The target was a CdiI immunity protein domain-containing protein from Variovorax.

Target sequence: MKRYELIENLTEVYFGQDYDYFGETGAEIMAEYRKACTPAELEALRVEIVDFMRSHPDLETDFPRRFERPAQPEDFGSTIREFLESVLAALK

Starting nanobody, numbered sequentially along its chain: QVQLVESGGALVQPGGSLRLSCAASGFISREYIMRWYRQAPGKEREWVAGINNSNGRTKYEDSVKGRFTISRDDARNTVYLQMNSLKPEDTAVYYCAKKVLLPTRYYLDYWGQGTQVTVSS

Predicted complex (target, then binder):
């Protein structure tokens, strides 16, 4: 499955089982992610997230069926919507 | 090819100290996570400590916190494990492993051959 590759990588690497090697908070983890990416890659991730959220109104059901559940630090909420919105905010 | 060579394993008395080294050769990426694992006779291999090269963050298994310290020397491409207050239960073959983060956000795992640590009076 090649669509949404950047969301998949974000959840598997940065918010996966090794998440705490990147930071203790979601904001710290996203700072590490931004350091590893070009501006074009950051924009591509933003586009993927916006597209997924528009195409899948029931995020809580559809996201975990497509991707691993992300590790969610407290600052990134407890729902998938909160997680994705927090990632989008960190990409600004 | 990345190669990892552990060294520094020895026989030591309880309460003693050792420093293990994991020297990496081959150039693939500057972004990596280096970990130490250990395997005692008849037991499963277990994670001990790790360090993220890009930010210096460290993580330790509960039973070694406060006794073991992982560190790095980027100039020598070497990661160290300083082991203090050694106990007989620390006896194991110690392995280093390197997870290299590639530019496309995939990764590869590499393993060393291990170095024996024996804690006995």
């Amino acid at each position: 499955m090649k669509r949404y590759e950047l969301i998949e990588n974000l959840t598997e690497v940065y918010f996966g089982q090794d998440y705490d090697y990147f930071g203790e908070t979601g904001a710290e983890i996203m700072a590490e992610y931004r350091k590893a990416c070009t501006p074009a890659e950051l924009e591509a991730l933003r586009v993927e997230i916006v597209d997924f959220m528009r195409s899948h109104p029931d995020l809580e059901t559809d996201f975990p069926r497509r991707f691993e559940r992300p590790a969610q630090p407290e600052d990134f909420g407890s729902t998938i919507r909160e997680f994705l919105e927090s990632v989008l905010a960190a990409l600004k | 090819q990345v190669q990892l060579v552990e060294s520094g394993g020895a026989l030591v008395q309880p309460g003693g100290s050792l420093r293990l080294s994991c020297a990496a050769s081959g150039f693939i990426s500057r972004e990596y996570i280096m970990r130490w694992y250990r395997q005692a006779p008849g037991k499963e291999r277990e994670w001990v400590a790790g360090i993220n090269n890009s930010n210096g963050r460290t993580k330790y298994e509960d039973s070694v916190k406060g006794r073991f310290t992982i560190s790095r020397d980027d100039a020598r491409n070497t990661v160290y494990l300083q082991m203090n207050s050694l106990k007989p239960e620390d006896t194991a073959v110690y392995y280093c492993a390197k997870k290299v983060l590639l530019p496309t956000r995939y990764y590869l795992d590499y393993w060393g051959q291990g170095t024996q640590v024996t804690v006995s009076s």

All structures and binding outcomes described here were computed, and no measurement stands behind them.

## Design 1: G50A/S54A/R57K

Introduced into the starting binder, G50A/S54A/R57K was a large setback for predicted binding. In CDR2, R57 had lain against target Y21, F22 and G23 and formed a salt bridge with E28, while G50 had only grazed target Y21, and S54 target E32 and K35. The variant could not be placed reliably on the target. Loss of arginine's broad guanidinium group or crowding at position 50 may have contributed, but the effects were not separable.

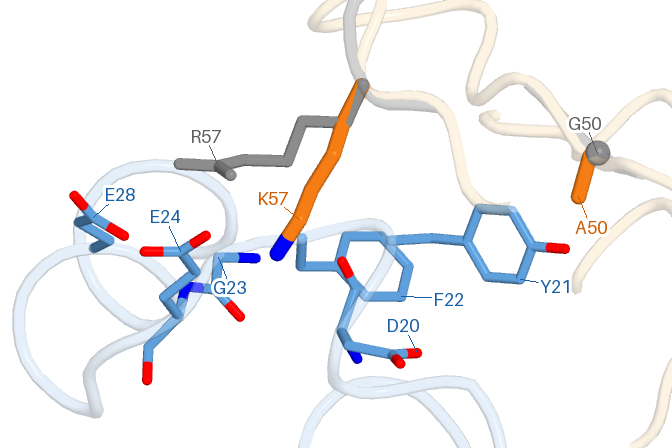
R57K and G50A are overlaid on the earlier pose, with old side chains in gray, new ones in orange and target residues, including Y21, F22 and E28, in blue. Only one of the repeated predictions is pictured each time, with dashes for its possible hydrogen bonds; the text counts only contacts that most of the models share.

## Design 2: I33K/K99Y/L101I

Next to the starting binder, the I33K/K99Y/L101I variant was predicted to bind far worse. Binder I33 and L101 had rested on target Y21 and F22, respectively, and K99 had paired with target D18. No dependable model of the new complex emerged. Putting a charge into a hydrophobic contact and removing a salt bridge were both plausible costs.

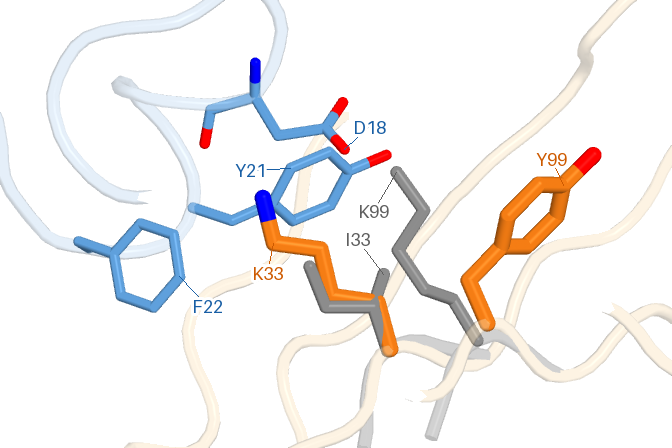
K99Y and I33K are superimposed on the earlier pose beside target D18, Y21 and F22.

## Design 3: I33F/G50F/Y106R

I33F/G50F/Y106R was flagged as probably far looser than the starting binder. I33 had packed against target Y21, with G50 just within reach of the same ring, and Y106 had skimmed target N9. The variant's binding mode was uncertain, although two added phenyl rings may have left too little room for target Y21.

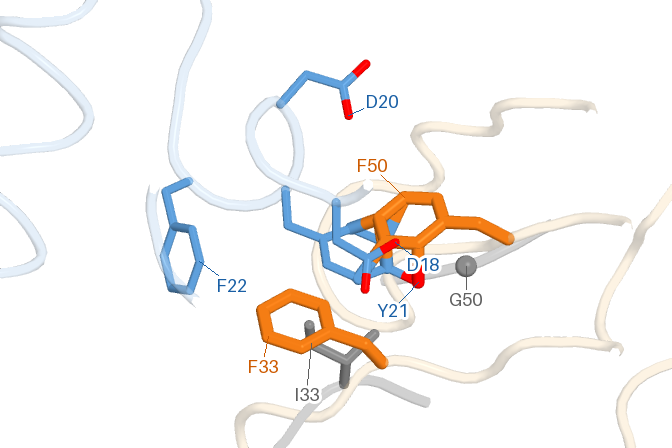
I33F and G50F are shown with target D18, D20, Y21 and F22.

## Design 4: S54H

On its own, S54H was a setback for predicted binding. The small serine had sat at the margin of target E32 and K35, and the histidine variant gave no trustworthy pose. A bulkier side chain may have fitted poorly beside this helix. The starting binder remained the best design so far.

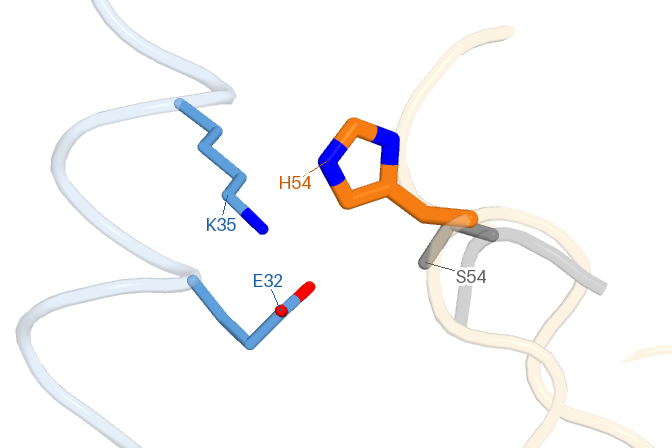
S54H is shown beside target E32 and K35.

## Design 5: E31F

Compared with the starting binder, the E31F variant was predicted to bind better. In CDR1, glutamate had scarcely reached target A36, whereas phenylalanine packed against both K35 and A36. Binder P103 also gained contact with target C37. The alanine methyl group and the aliphatic stem of lysine offer a nonpolar surface, which probably suited a ring better than a carboxylate. E31F was carried forward.

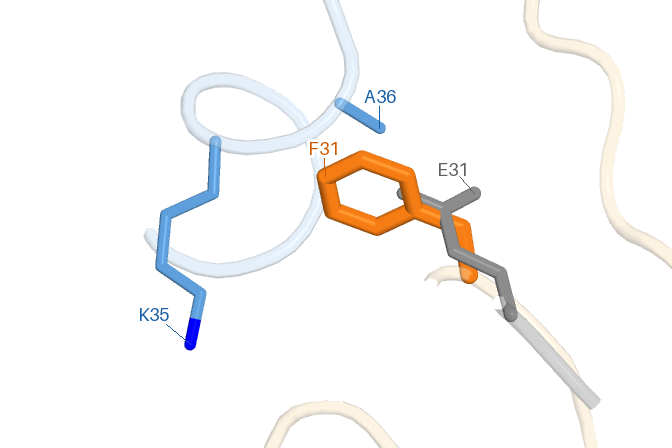
E31F is shown with target K35 and A36.

## Design 6: N52Y

N52Y was flagged as probably tighter than the best design so far. Asparagine had contacted target Y21 and hydrogen-bonded to its backbone. Tyrosine gave up that bond but spanned target Y21, F22 and E32, and hydrogen-bonded to E32. A ring tipped with a hydroxyl appeared well matched to an aromatic patch bordered by an acid.

Elsewhere, binder I33 gained packing with target D18 and binder L101 with V13, while binder R57 and Y107 lost theirs with target F22 and V13, respectively. N52Y was retained.

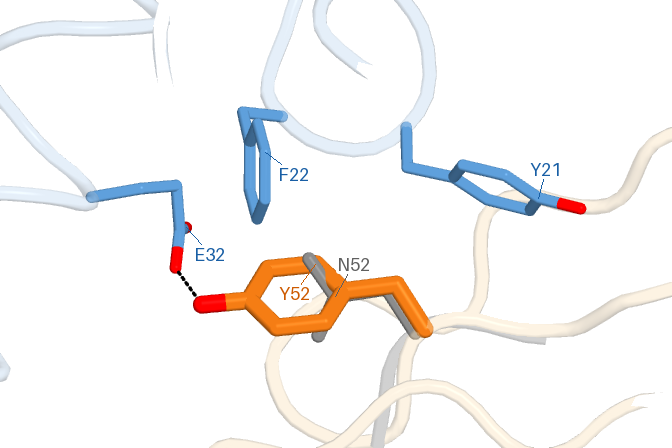
N52Y is shown with target Y21, F22 and E32.

## Design 7: F31L/Y52L/R105P

In this background, F31L/Y52L/R105P was a major setback for computed binding. L31 contacted target Y14 and F22 in place of K35 and A36, and L52 kept target Y21 and F22 but lost E32. P105 touched target E8 without the salt bridge that arginine had made, and binder P103 lost its packing with target C37 and E41. The leucines apparently could not stand in for the rings, though the proline may have shared the blame.

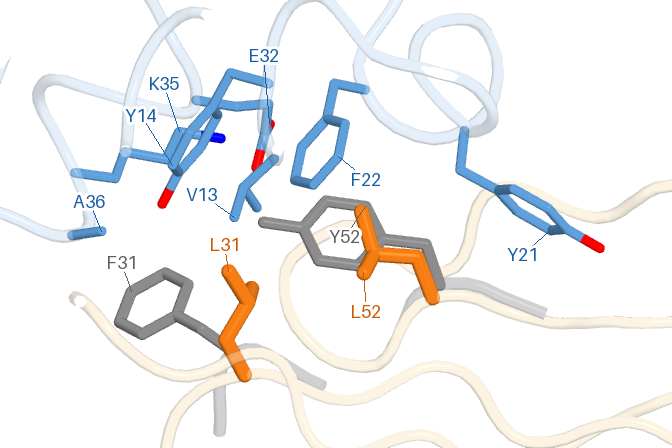
Y52L and F31L are shown among target residues including Y14, Y21, F22, E32, K35 and A36.

## Design 8: F31M/Y52G/R57N

Next to the best design so far, F31M/Y52G/R57N was predicted to bind far worse. M31 left target K35 and A36 for Y14, F22 and E32, and G52 kept only a glancing contact with target Y21. N57 touched target Y21 and bonded to the D20 backbone, but lacked arginine's salt bridge, which by then was with E24. Binder N55 also lost its bond to target Y21. New contacts from binder R30, P103 and Y106 evidently did not compensate.

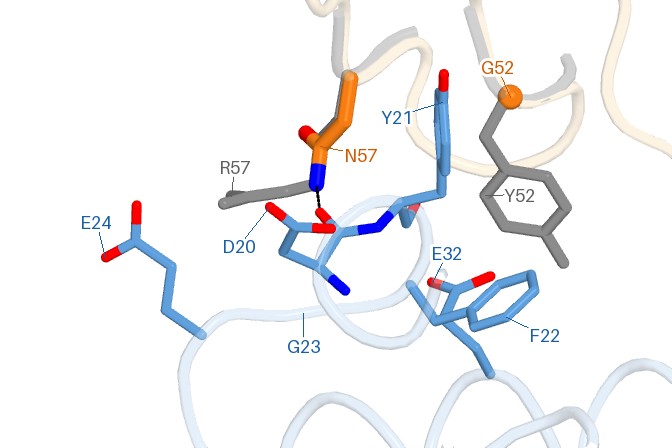
R57N and Y52G are shown with target residues including D20, Y21, E24 and E32.

## Design 9: L101I/L102S/T104S

The predictions marked L101I/L102S/T104S as probably tighter than the best design so far. In CDR3, I101 added target Y14 to the existing contacts with V13 and F22. Positions 102 and 104, previously peripheral, now made hydrogen bonds: S102 through its backbone to target N9, and S104 to target E41. Binder P103 gained a backbone bond to target N9 and exchanged packing on E41 for Y33.

The smaller serines may have let the loop settle more closely, although no replacement could be credited alone. All three were carried forward.

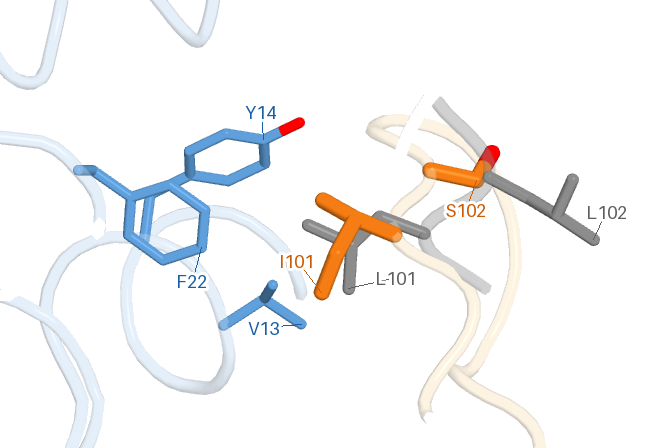
L101I and L102S are shown with target V13, Y14 and F22.

## Design 10: R105S

Introduced into this binder, R105S was a neutral change for predicted binding. Arginine and serine alike only brushed target N9, suggesting that this side chain mattered little in the revised loop. The backbone bond from binder P103 to target N9 disappeared without evident cost. The replacement was not adopted.

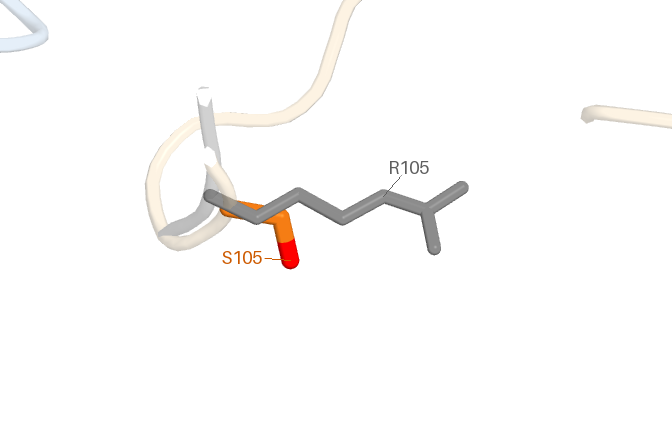
R105S is shown with no target residue near enough to be drawn.

## Design 11: S54R/R57N/Y107W

Against the best design so far, S54R/R57N/Y107W was modelled as binding far worse. S54 had hydrogen-bonded to target E32, whereas R54 brought a positive charge close to target K35. N57 bonded to the backbone of target Y21 but forfeited the E24 salt bridge, and binder P103 lost its bond to target N9. W107 lay on target V13 as tyrosine had done, so poorer electrostatics in CDR2 seemed the likelier explanation.

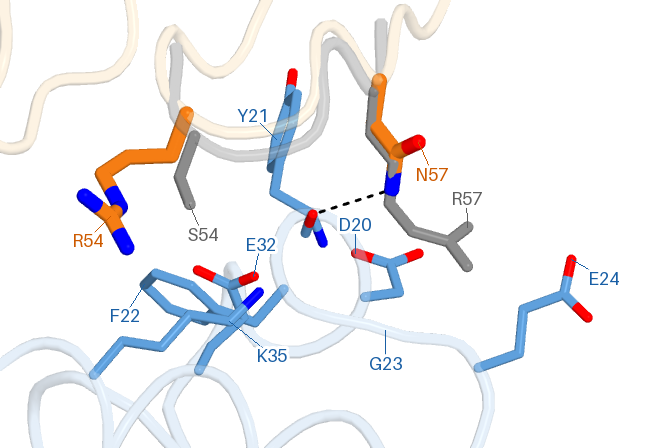
R57N and S54R are shown with target residues including Y21, E24, E32 and K35.

## Design 12: F31I/Y52V/Y107V

F31I/Y52V/Y107V was flagged as probably much looser than the best design so far. It removed the rings that had covered target K35 and A36, the Y21, F22 and E32 patch, and V13. No convincing pose was obtained; the shorter, branched side chains presumably could not fill the same spaces.

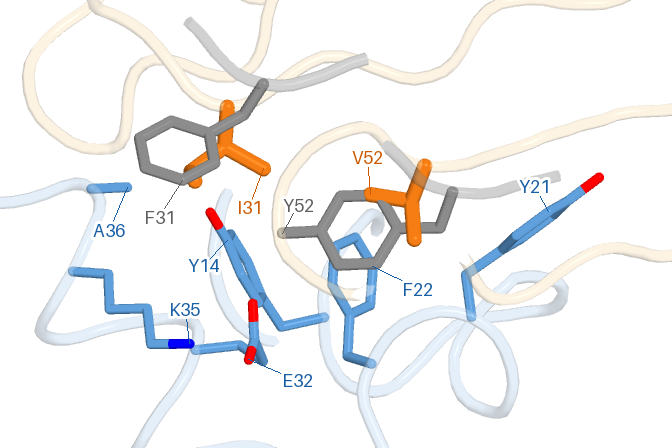
Y52V and F31I are shown with target Y14, Y21, F22, E32, K35 and A36.

## Design 13: Y52F/S102T/P103A

Y52F/S102T/P103A was a setback for predicted binding. F52 preserved the packing of tyrosine but, lacking the hydroxyl, lost the hydrogen bond to target E32. T102 kept its backbone bond to target N9. A103 retained only target C37, giving up proline's contacts with Y33, A36 and N9. The losses at either 52 or 103 could have accounted for the decline.

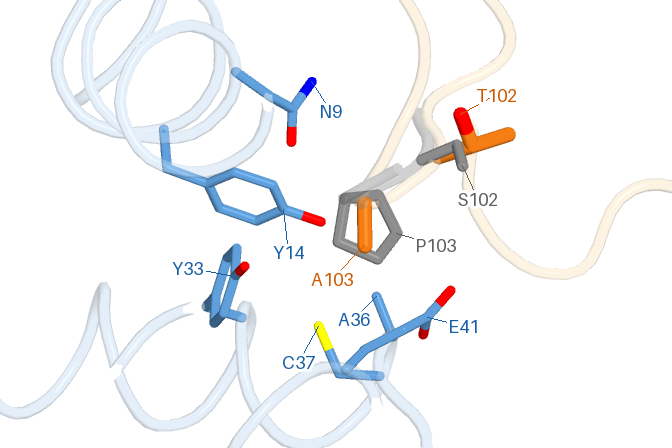
P103A and S102T are shown with target residues including N9, Y33, A36 and C37.

## Design 14: K59F/Y106P/Y107P

Next to the best design so far, K59F/Y106P/Y107P was predicted to bind better. F59 still packed against target D20 and Y21, though without lysine's salt bridge to D20. Position 106 stayed peripheral, and P107 maintained contact with target V13. Binder R35 gained packing and a hydrogen bond with target Y21, while binder I33 and R57 lost packing with target D18 and Y21, respectively.

The contacts did not fully explain the gain. A better enclosure of target Y21 or a stiffening of CDR3 by the prolines may have helped. All three replacements were kept.

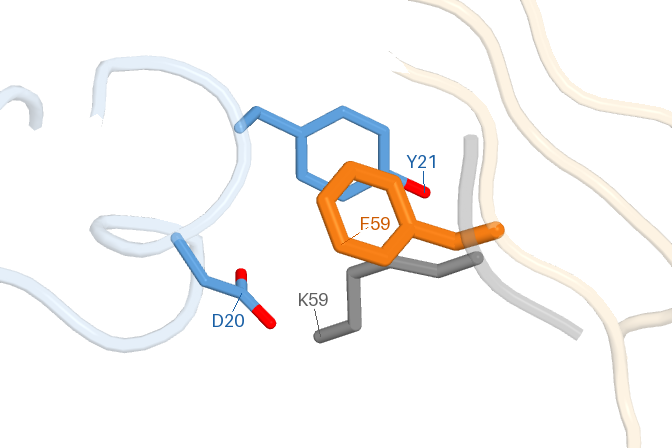
K59F is shown beside target D20 and Y21.

## Design 15: N55Y

N55Y was predicted to be looser than the best design so far. Asparagine had hydrogen-bonded to the backbone of target Y21, whereas tyrosine leaned on target E32 instead. The well-placed polar contact was apparently worth more than the added bulk.

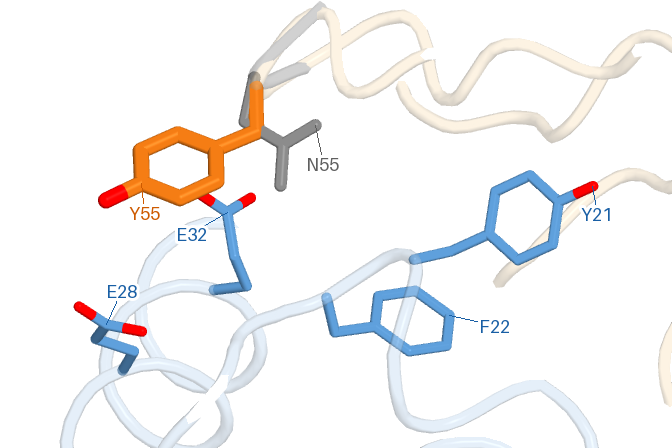
N55Y is shown with target Y21, F22, E28 and E32.

## Design 16: P107Y

The reversion P107Y was a large setback for computed binding. Proline had rested on target V13, but the restored tyrosine found no stable contact. Because tyrosine had reached V13 in earlier designs, its fit probably depended on the surrounding sequence, perhaps on the neighbouring binder P106. This single replacement showed that P107 mattered in the new background.

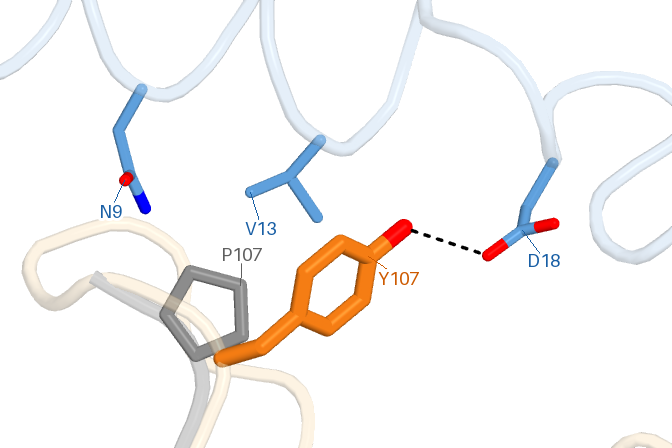
P107Y is shown with target N9, V13 and D18.

## Design 17: F31Y/I33V/N55W

Relative to the best design so far, F31Y/I33V/N55W was expected to bind far worse. Y31 stayed on target K35 and A36 and added a bond to the K35 backbone, while V33 still touched target Y21. W55 traded the backbone bond with target Y21 for packing on E32, as Y55 had done. That exchange probably contributed, but the contacts left the larger loss unexplained.

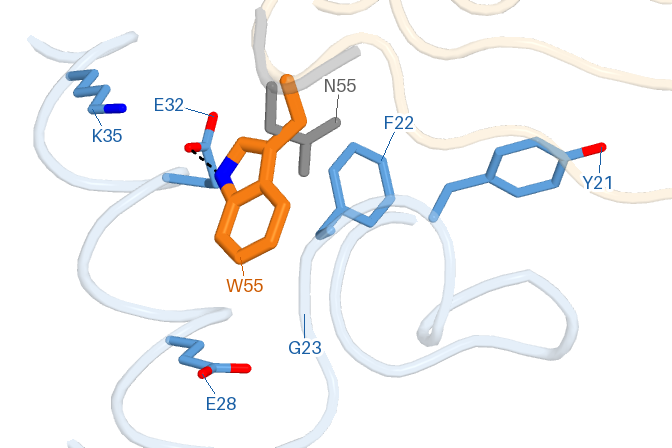
N55W is shown with target residues including Y21, F22 and E32.

## Design 18: Y52E

Y52E was flagged as probably far looser than the best design so far. Tyrosine had covered target Y21 and F22 and bonded to E32, and without it the binder had no reliable placement. Glutamate likely imposed a double penalty, removing the aromatic surface and bringing a negative charge towards target E32.

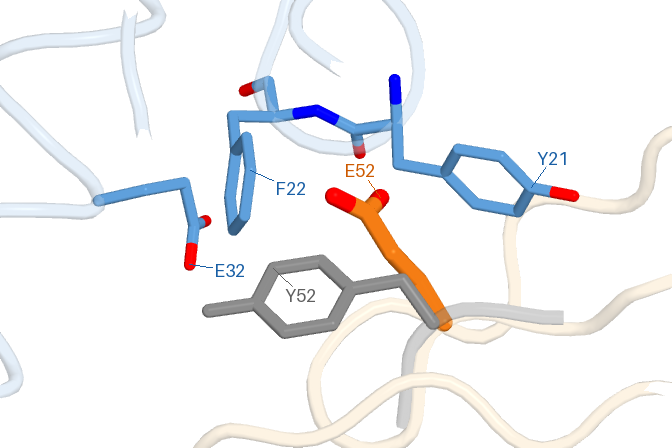
Y52E is overlaid on the earlier pose with target Y21, F22 and E32.

## What the predictions favored

Design 14 was the best overall, combining E31F/N52Y/K59F/L101I/L102S/T104S/Y106P/Y107P. It was predicted to bind far better than the starting nanobody, and its interface was modelled with confidence.

Final sequence: QVQLVESGGALVQPGGSLRLSCAASGFISRFYIMRWYRQAPGKEREWVAGIYNSNGRTFYEDSVKGRFTISRDDARNTVYLQMNSLKPEDTAVYYCAKKVISPSRPPLDYWGQGTQVTVSS

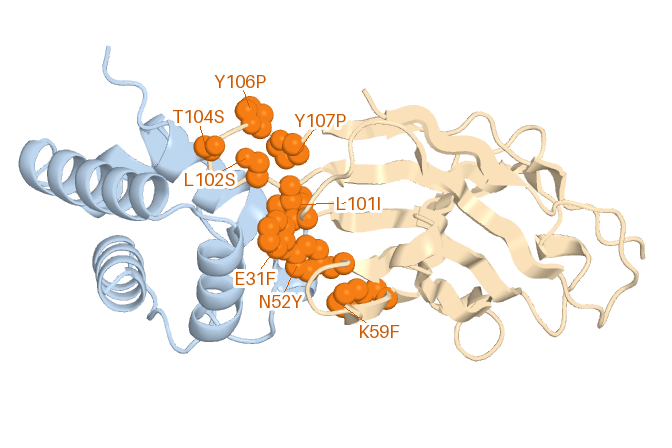
The whole final complex is shown with the target in pale blue, the binder in pale orange and the side chains that differ from the start as orange spheres.

The predictions favored a binder that surrounded target Y21 and F22 with hydrophobic side chains, here I33, Y52, F59 and I101. Single replacements gave the clearest support to tyrosine at 52, whose hydroxyl also reached target E32, and to phenylalanine at 31, against target K35 and A36. Around this core, binder R35 and R57 supplied positive partners for target D18 and E24. Small polar residues were preferred at 54 and 55, where serine bonded to target E32 and asparagine to the Y21 backbone.

In CDR3, the models favored compact residues: P103 against target Y33, A36 and C37, P107 against target V13, and serines at 102 and 104, bonding to target N9 (through the binder's backbone) and E41. Of these, only P107 was tested alone.

The predictions disfavored an acid at binder position 52, bulky residues at 54 or 55, and tyrosine at 107 in the final loop. Designs that stripped the rings from 31 and 52, replaced R57 or altered I33 also fared poorly, although that evidence came only from combined replacements.